The target is dynein light chain from Opisthorchiidae: MEGQDSKKAQVIKAEMDTELQDEAIHTAAEACDRYDELSEIIEFVKKEFDKKHGQCWHCFAGTSFCSYFTCEENCFINFSYDGREFLLFKTPTGSN

The starting binder is a nanobody, numbered sequentially along its chain: QLQLVESGGGLVQAGGSMRLSCAASRNVYYLIMGWHRQAPGKQRELVAKIRASRITYADSVKGRFTISRDNTKNTVYLQMNSLKVEDTAVYYCAAESYVSEDPYWGQGTQVTVSS

Predicted starting complex, target first:
Amino acid sequence: MEGQDSKKAQVIKAEMDTELQDEAIHTAAEACDRYDELSEIIEFVKKEFDKKHGQCWHCFAGTSFCSYFTCEENCFINFSYDGREFLLFKTPTGSN
Amino acid sequence: QLQLVESGGGLVQAGGSMRLSCAASRNVYYLIMGWHRQAPGKQRELVAKIRASRITYADSVKGRFTISRDNTKNTVYLQMNSLKVEDTAVYYCAAESYVSEDPYWGQGTQVTVSS
Repeated sequence: MEGQDSKKAQVIKAEMDTELQDEAIHTAAEACDRYDELSEIIEFVKKEFDKKHGQCWHCFAGTSFCSYFTCEENCFINFSYDGREFLLFKTPTGSN
Repeated sequence: QLQLVESGGGLVQAGGSMRLSCAASRNVYYLIMGWHRQAPGKQRELVAKIRASRITYADSVKGRFTISRDNTKNTVYLQMNSLKVEDTAVYYCAAESYVSEDPYWGQGTQVTVSS
């Protein structure tokens, strides 16, 4: 009975391929396992994505916020995990 | 699509050790990976699970079994030590996303522990 009940995510909206969506959610789960403070959690997620997928990624998280932005094609996910809403997206850097 | 193929099962004496392997057809690093087992006439039960940086074991195998993964080979392992007759079952590899409730299953590998 090592039943750590699996926390699940819900994708609210995504314009991102499925494997990258899995990576985004896994990265958020890893951040939540490592850090208690939301500021550290979103910093971890943003930095991991910059490192692995190039700049510039942005990450927002919380329980009550509105957003409006423009992002790169196929580089946007909005999901809930562990009682928080996460927003992760990439903006152009002037290449591509 | 994701294909999972288990291997490494067979016959082993009680007290012995065995390592099961689960080869995935694509990268499964960002998924929730696990091992389940089903003994004859019983329901399939969780044995071990890796989720992000967290590993969970069934109480019946805690301290004896170890789940691990090799990202370079898209492979998940179950090291089984101090085997008991009660561990006899078909062992299944499972993969699930953080969003889906519908895991993908391998076809299983038989483990038989004789006394």

All structures and effects on binding are computational predictions, not measurements.

## Design 1: E96N, Y98Q

The starting nanobody is the first template. In its CDR3, E96 forms a salt bridge with target K8, while Y98 pairs backbones with target A9 and rests against helix residues I25, H26 and A29. Predicted affinity falls. N96 has no lasting partner and Q98 settles on target D22 and I25, so the lost charge pair, the lost ring or both may be responsible.

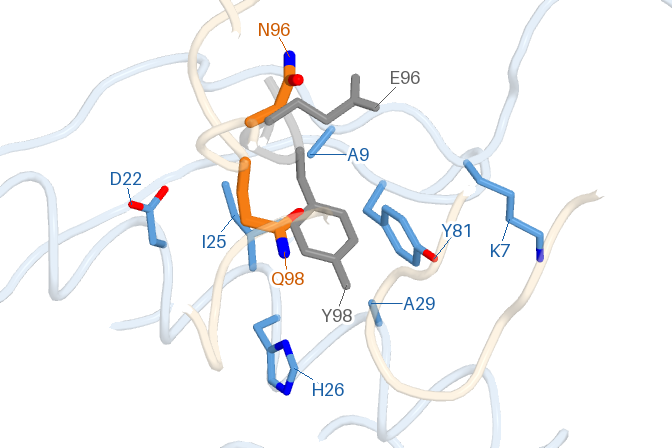
Y98Q and E96N near target A9, I25, H26 and A29, with old side chains gray, new ones orange and target residues blue. Dashes in these pictures mark polar contacts in a single prediction; the text follows the consensus of the predictions, so the two can differ.

## Design 2: L31H, Y98E

L31 in CDR1 leans on target D22, and Y98 covers the target helix. The result is a large predicted loss, with no reliable binding pose. Glutamate probably cannot supply the ring's broad packing, though L31H may contribute.

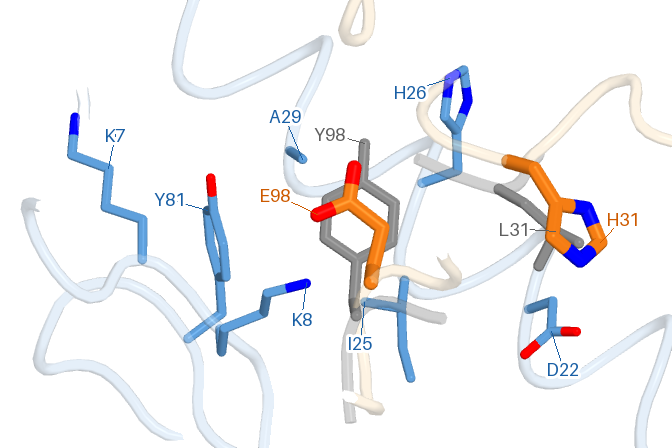
Y98E and L31H beside target D22, I25, H26 and A29.

## Design 3: S97M, S100R

Both serines hydrogen-bond to target K8 through their backbones. Predicted affinity is essentially unchanged. Those bonds survive, plausibly because they need no particular side chain, and binder R26 adds a salt bridge to target D22 without evident benefit.

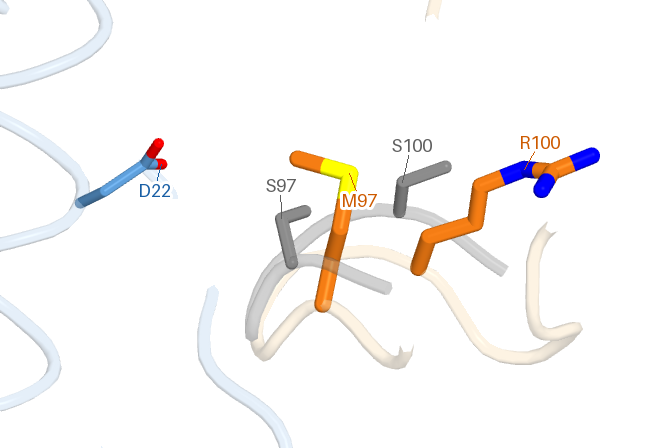
S97M and S100R with target D22.

## Design 4: L31N, S97Y

These swaps replace the leucine against target D22 and a serine bonded to target K8. The design scores level with the template. N31 lets go, while Y97 keeps the backbone bond and takes up packing on D22. Binder Y30 gains a hydrogen bond to target E23 as binder R54 loses its salt bridge to target D33, so the changes may cancel.

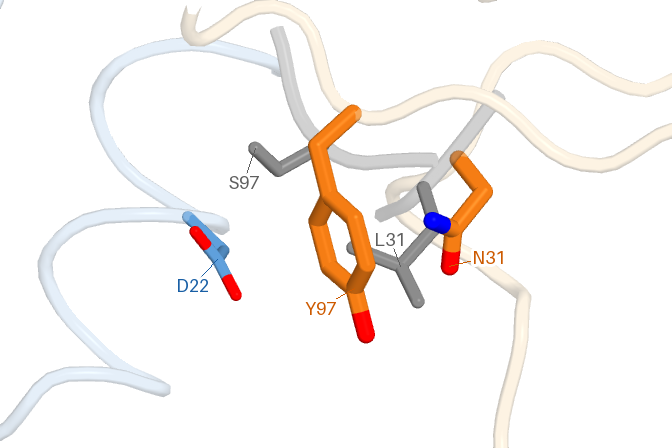
S97Y and L31N around target D22.

## Design 5: A52D, E101G

A52 in CDR2 sits against target A29; E101 in CDR3 has no stable contact. There is no clear predicted gain or loss. D52 meets target H26 and E30, where repulsion from the glutamate may offset new contacts from binder Y98 and V99 to target D22.

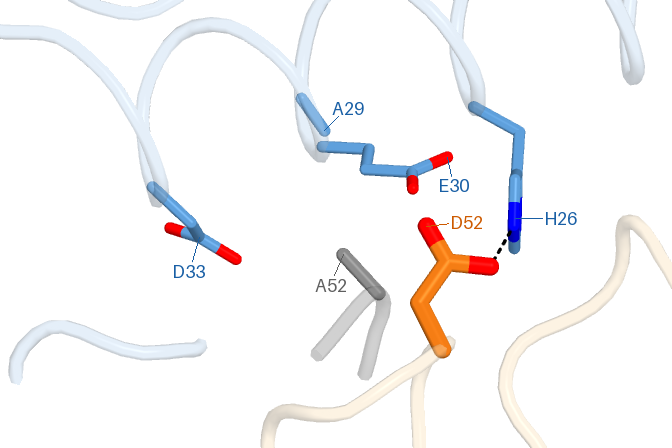
A52D facing target H26, A29, E30 and D33.

## Design 6: V28I, V99T

V28 in CDR1 has no steady partner, and V99 in CDR3 touches target A9. The pair is predicted to impair binding. I28 stays unengaged, T99 still touches A9, and binder Y30 gains a hydrogen bond to target E23. These contacts do not explain the loss.

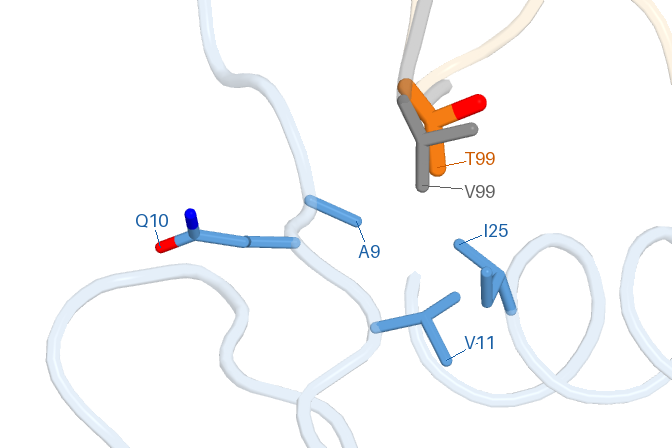
V99T near target A9, Q10, V11 and I25.

## Design 7: L31F, S97R, E101D

L31 contacts target D22, the S97 backbone bonds to target K8, and E101 is unengaged. Predicted affinity rises, and this design becomes the template. R97 keeps the backbone bond and adds a salt bridge to D22, while F31 and D101 only graze the target. Binder R51 and R54 also engage target D5, although R51 nears the like-charged target K7. Arginine's reach to the acidic helix is a likely contributor, but no swap is tested alone.

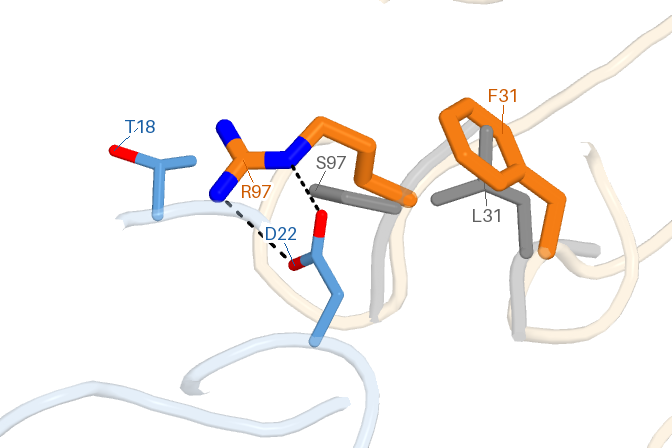
S97R and L31F beside target T18 and D22.

## Design 8: R54K, R97S

R54 in CDR2 lies against target D5, close to K7, and R97 pairs with target D22. The design scores far below the template. K54 merely brushes target Q4 and D33, S97 retains only the backbone bond, and binder R51 loses its bridge to target D5. Weakening charge pairs in both loops probably accounts for the drop.

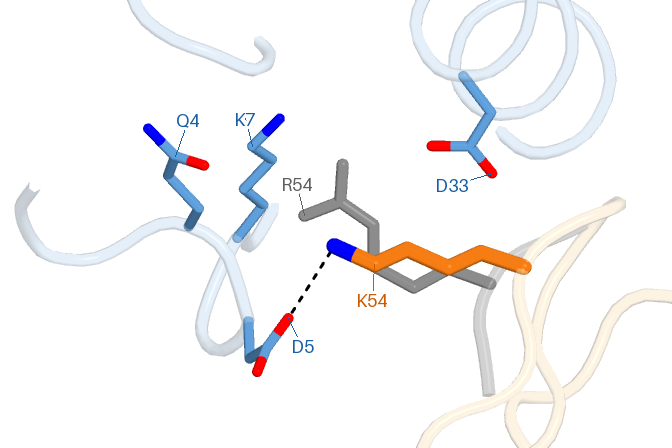
R54K among target Q4, D5, K7 and D33.

## Design 9: R51H, R97Y

R51 in CDR2 bridges to target D5 and D33 and hydrogen-bonds to target Y81; R97 holds target D22. Predicted affinity falls sharply, and the nanobody cannot be placed with confidence. Tyrosine and a mostly neutral histidine are presumably poor partners for these aspartates.

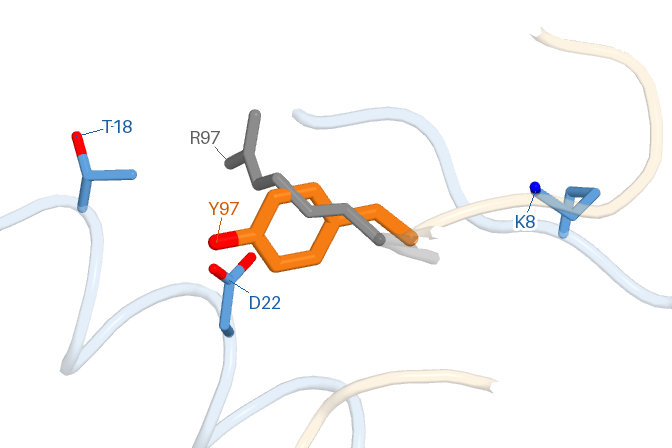
R97Y laid onto the template's pose, near target K8, T18 and D22.

## Design 10: E96R, R97S

Both old residues form salt bridges, E96 with target K8 and R97 with target D22. A predicted loss follows. R96 hydrogen-bonds to the backbone of target K7, but S97 disengages and binder S100 loses its bond to K8. The new contact apparently cannot repay what is given up.

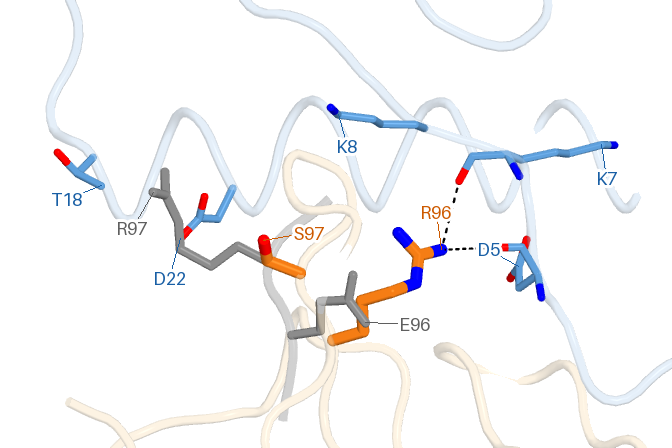
E96R and R97S with target K7, K8 and D22.

## Design 11: R51H, R97K, V99E

R51 engages target D5, D33 and Y81, R97 pairs with target D22, and V99 rests on target A9. The swaps are predicted to impair binding severely, leaving no dependable pose. R51H, shared with design 9, is a reasonable suspect, although its effect cannot be separated from the others.

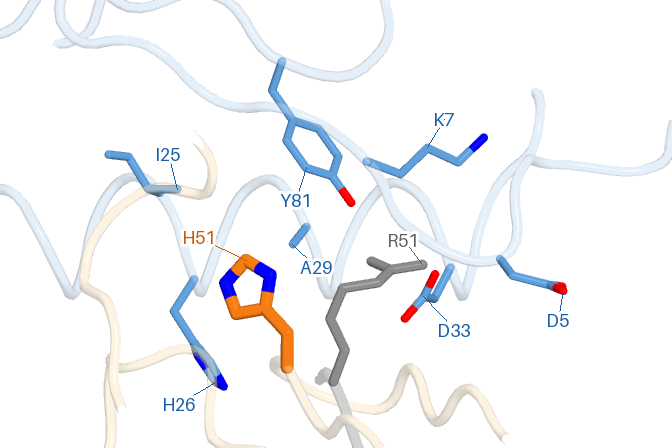
R51H amid target D5, K7, D33 and Y81.

## Design 12: A52V, V99F

Both side chains grow: A52 fits against target A29 and E30, and V99 against target A9. The predicted loss is large. V52 meets target H26 and E30, and F99 spreads over target A9, V11, D22 and I25, yet binder R51 and R54 release target D5. The added bulk may shift the nanobody, buying local packing at the expense of CDR2.

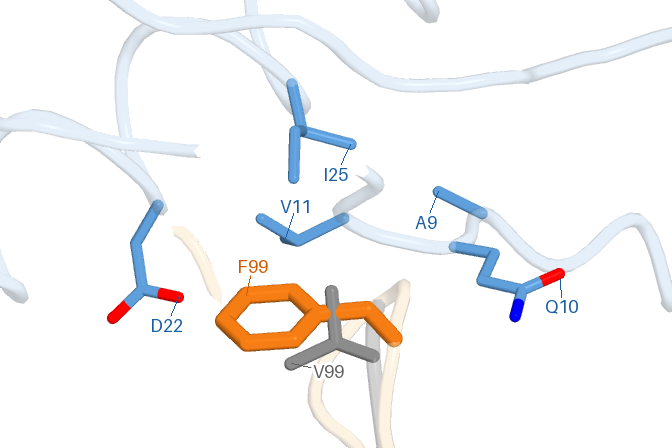
V99F with target A9, V11, D22 and I25.

## Design 13: Y29Q, Y30K, Y98G

In CDR1, Y29 skims target H26 and Y30 covers target D22, E23 and H26; Y98 contacts the same helix and target A9 and Y81. Predicted affinity falls steeply, and no convincing pose emerges. Removing these rings probably strips away the main packing surface, and glycine may also loosen CDR3.

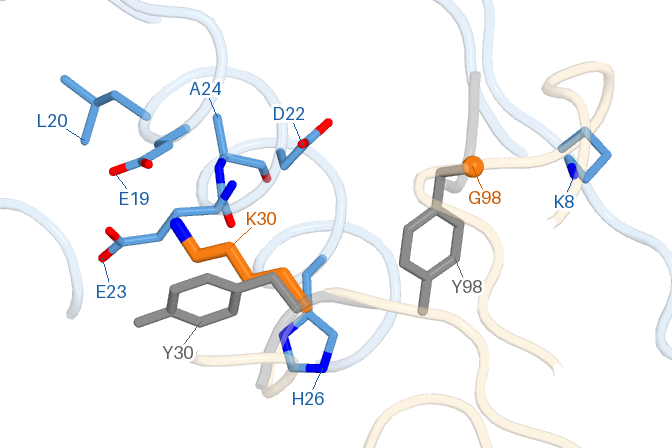
Y98G and Y30K laid onto the template's pose, near target K8, D22, E23 and H26.

## Design 14: E96R, V99T

E96 pairs with target K8, and V99 touches target A9. This design scores above the template and replaces it. R96 bonds to the backbone of target K7, T99 stays on A9, and binder D101 settles against K8, although binder R97 and S100 lose their backbone bonds to it. Each swap has appeared in a predicted loss, so context seems to matter: unlike design 10, this one keeps R97.

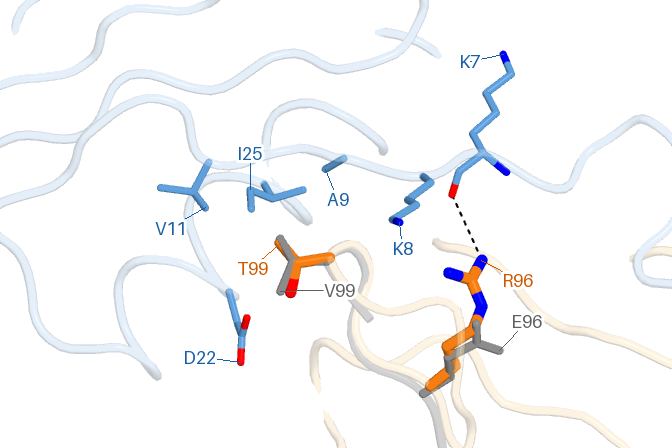
V99T and E96R near target K7, K8, A9 and V11.

## Design 15: R51Y, A52K, R54K

In the current template, R51 and R54 both bridge to target D33, and A52 lies on target A29 and E30. The swaps bring a large predicted loss and an uncertain pose. Net charge is unchanged, which suggests that CDR2 depends on the size of its side chains and the placement of their charges.

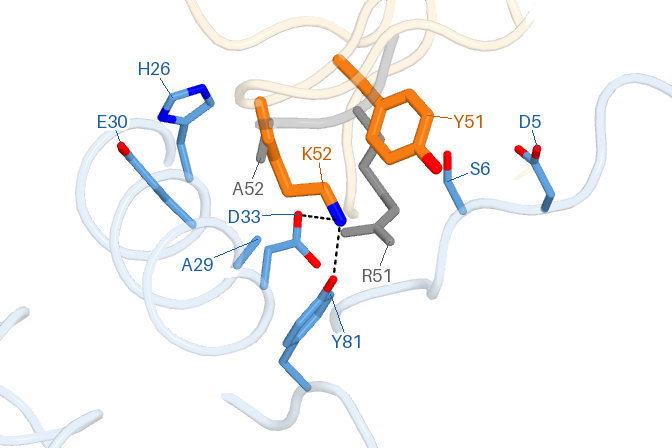
R51Y and A52K facing target D5, A29, E30, D33 and Y81.

## Design 16: V28I, M33Y

Neither of these CDR1 residues makes lasting contact with the target. The outcome is a predicted gain, and both swaps enter the template. I28 and Y33 are also unengaged, while binder N27 and Y30 lose hydrogen bonds to target E19 and E23, respectively. The contacts offer no explanation; an effect on loop shape is possible.

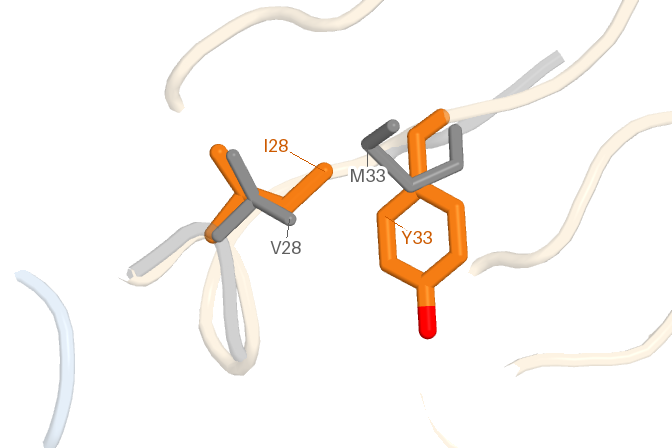
V28I and M33Y, with no target residue near enough to draw.

## Design 17: R97S, D101E

R97 forms a salt bridge with target D22, and D101 with target K8. Predicted affinity falls. E101 preserves its bridge, but S97 has no steady partner, and binder S53 loses a backbone bond to target D33. Every design that restores S97 scores below its template, pointing to the bridge with D22 as the likely cause.

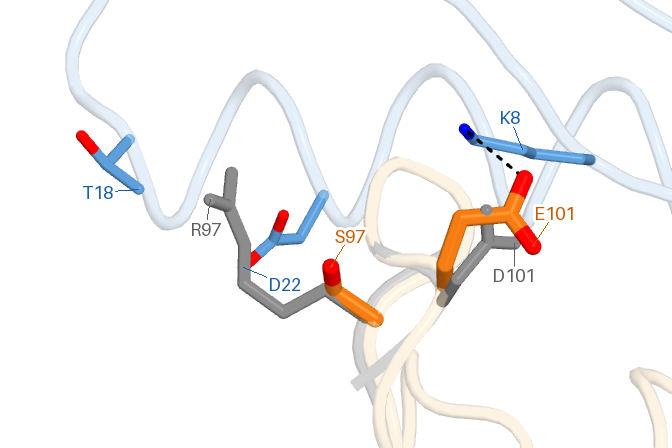
D101E and R97S with target K8, T18 and D22.

## What the target favors

Design 16 is the best overall and is predicted to bind far better than the start. It carries V28I, L31F, M33Y, E96R, S97R, V99T and E101D: QLQLVESGGGLVQAGGSMRLSCAASRNIYYFIYGWHRQAPGKQRELVAKIRASRITYADSVKGRFTISRDNTKNTVYLQMNSLKVEDTAVYYCAARRYTSDDPYWGQGTQVTVSS

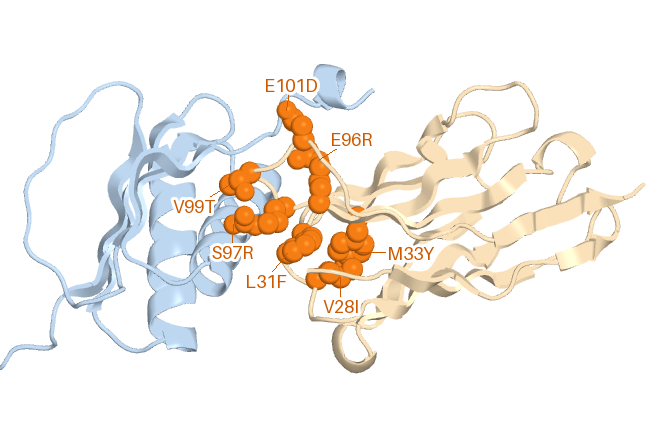
The final complex, with the target pale blue, the binder pale orange and side chains that differ from the start as orange spheres.

The predictions favor aromatic packing surrounded by matched charges. In the confidently modelled final complex, binder Y29, Y30 and Y98 cover the target helix around H26, and Y98 also pairs backbones with target A9. Arginines suit the target's acids: binder R51 and R54 meet target D33, binder R97 meets target D22, and binder R96 reaches target E2. Binder K49 pairs with target D5, while an acid at binder position 101 answers target K8.

Compact residues, alanine and threonine, serve at binder positions 52 and 99, whereas position 31 appears more tolerant. Although the evidence comes from combined swaps, the predictions argue against removing the interface tyrosines, replacing the arginines at 51, 54 and 97, or enlarging 52 and 99 together.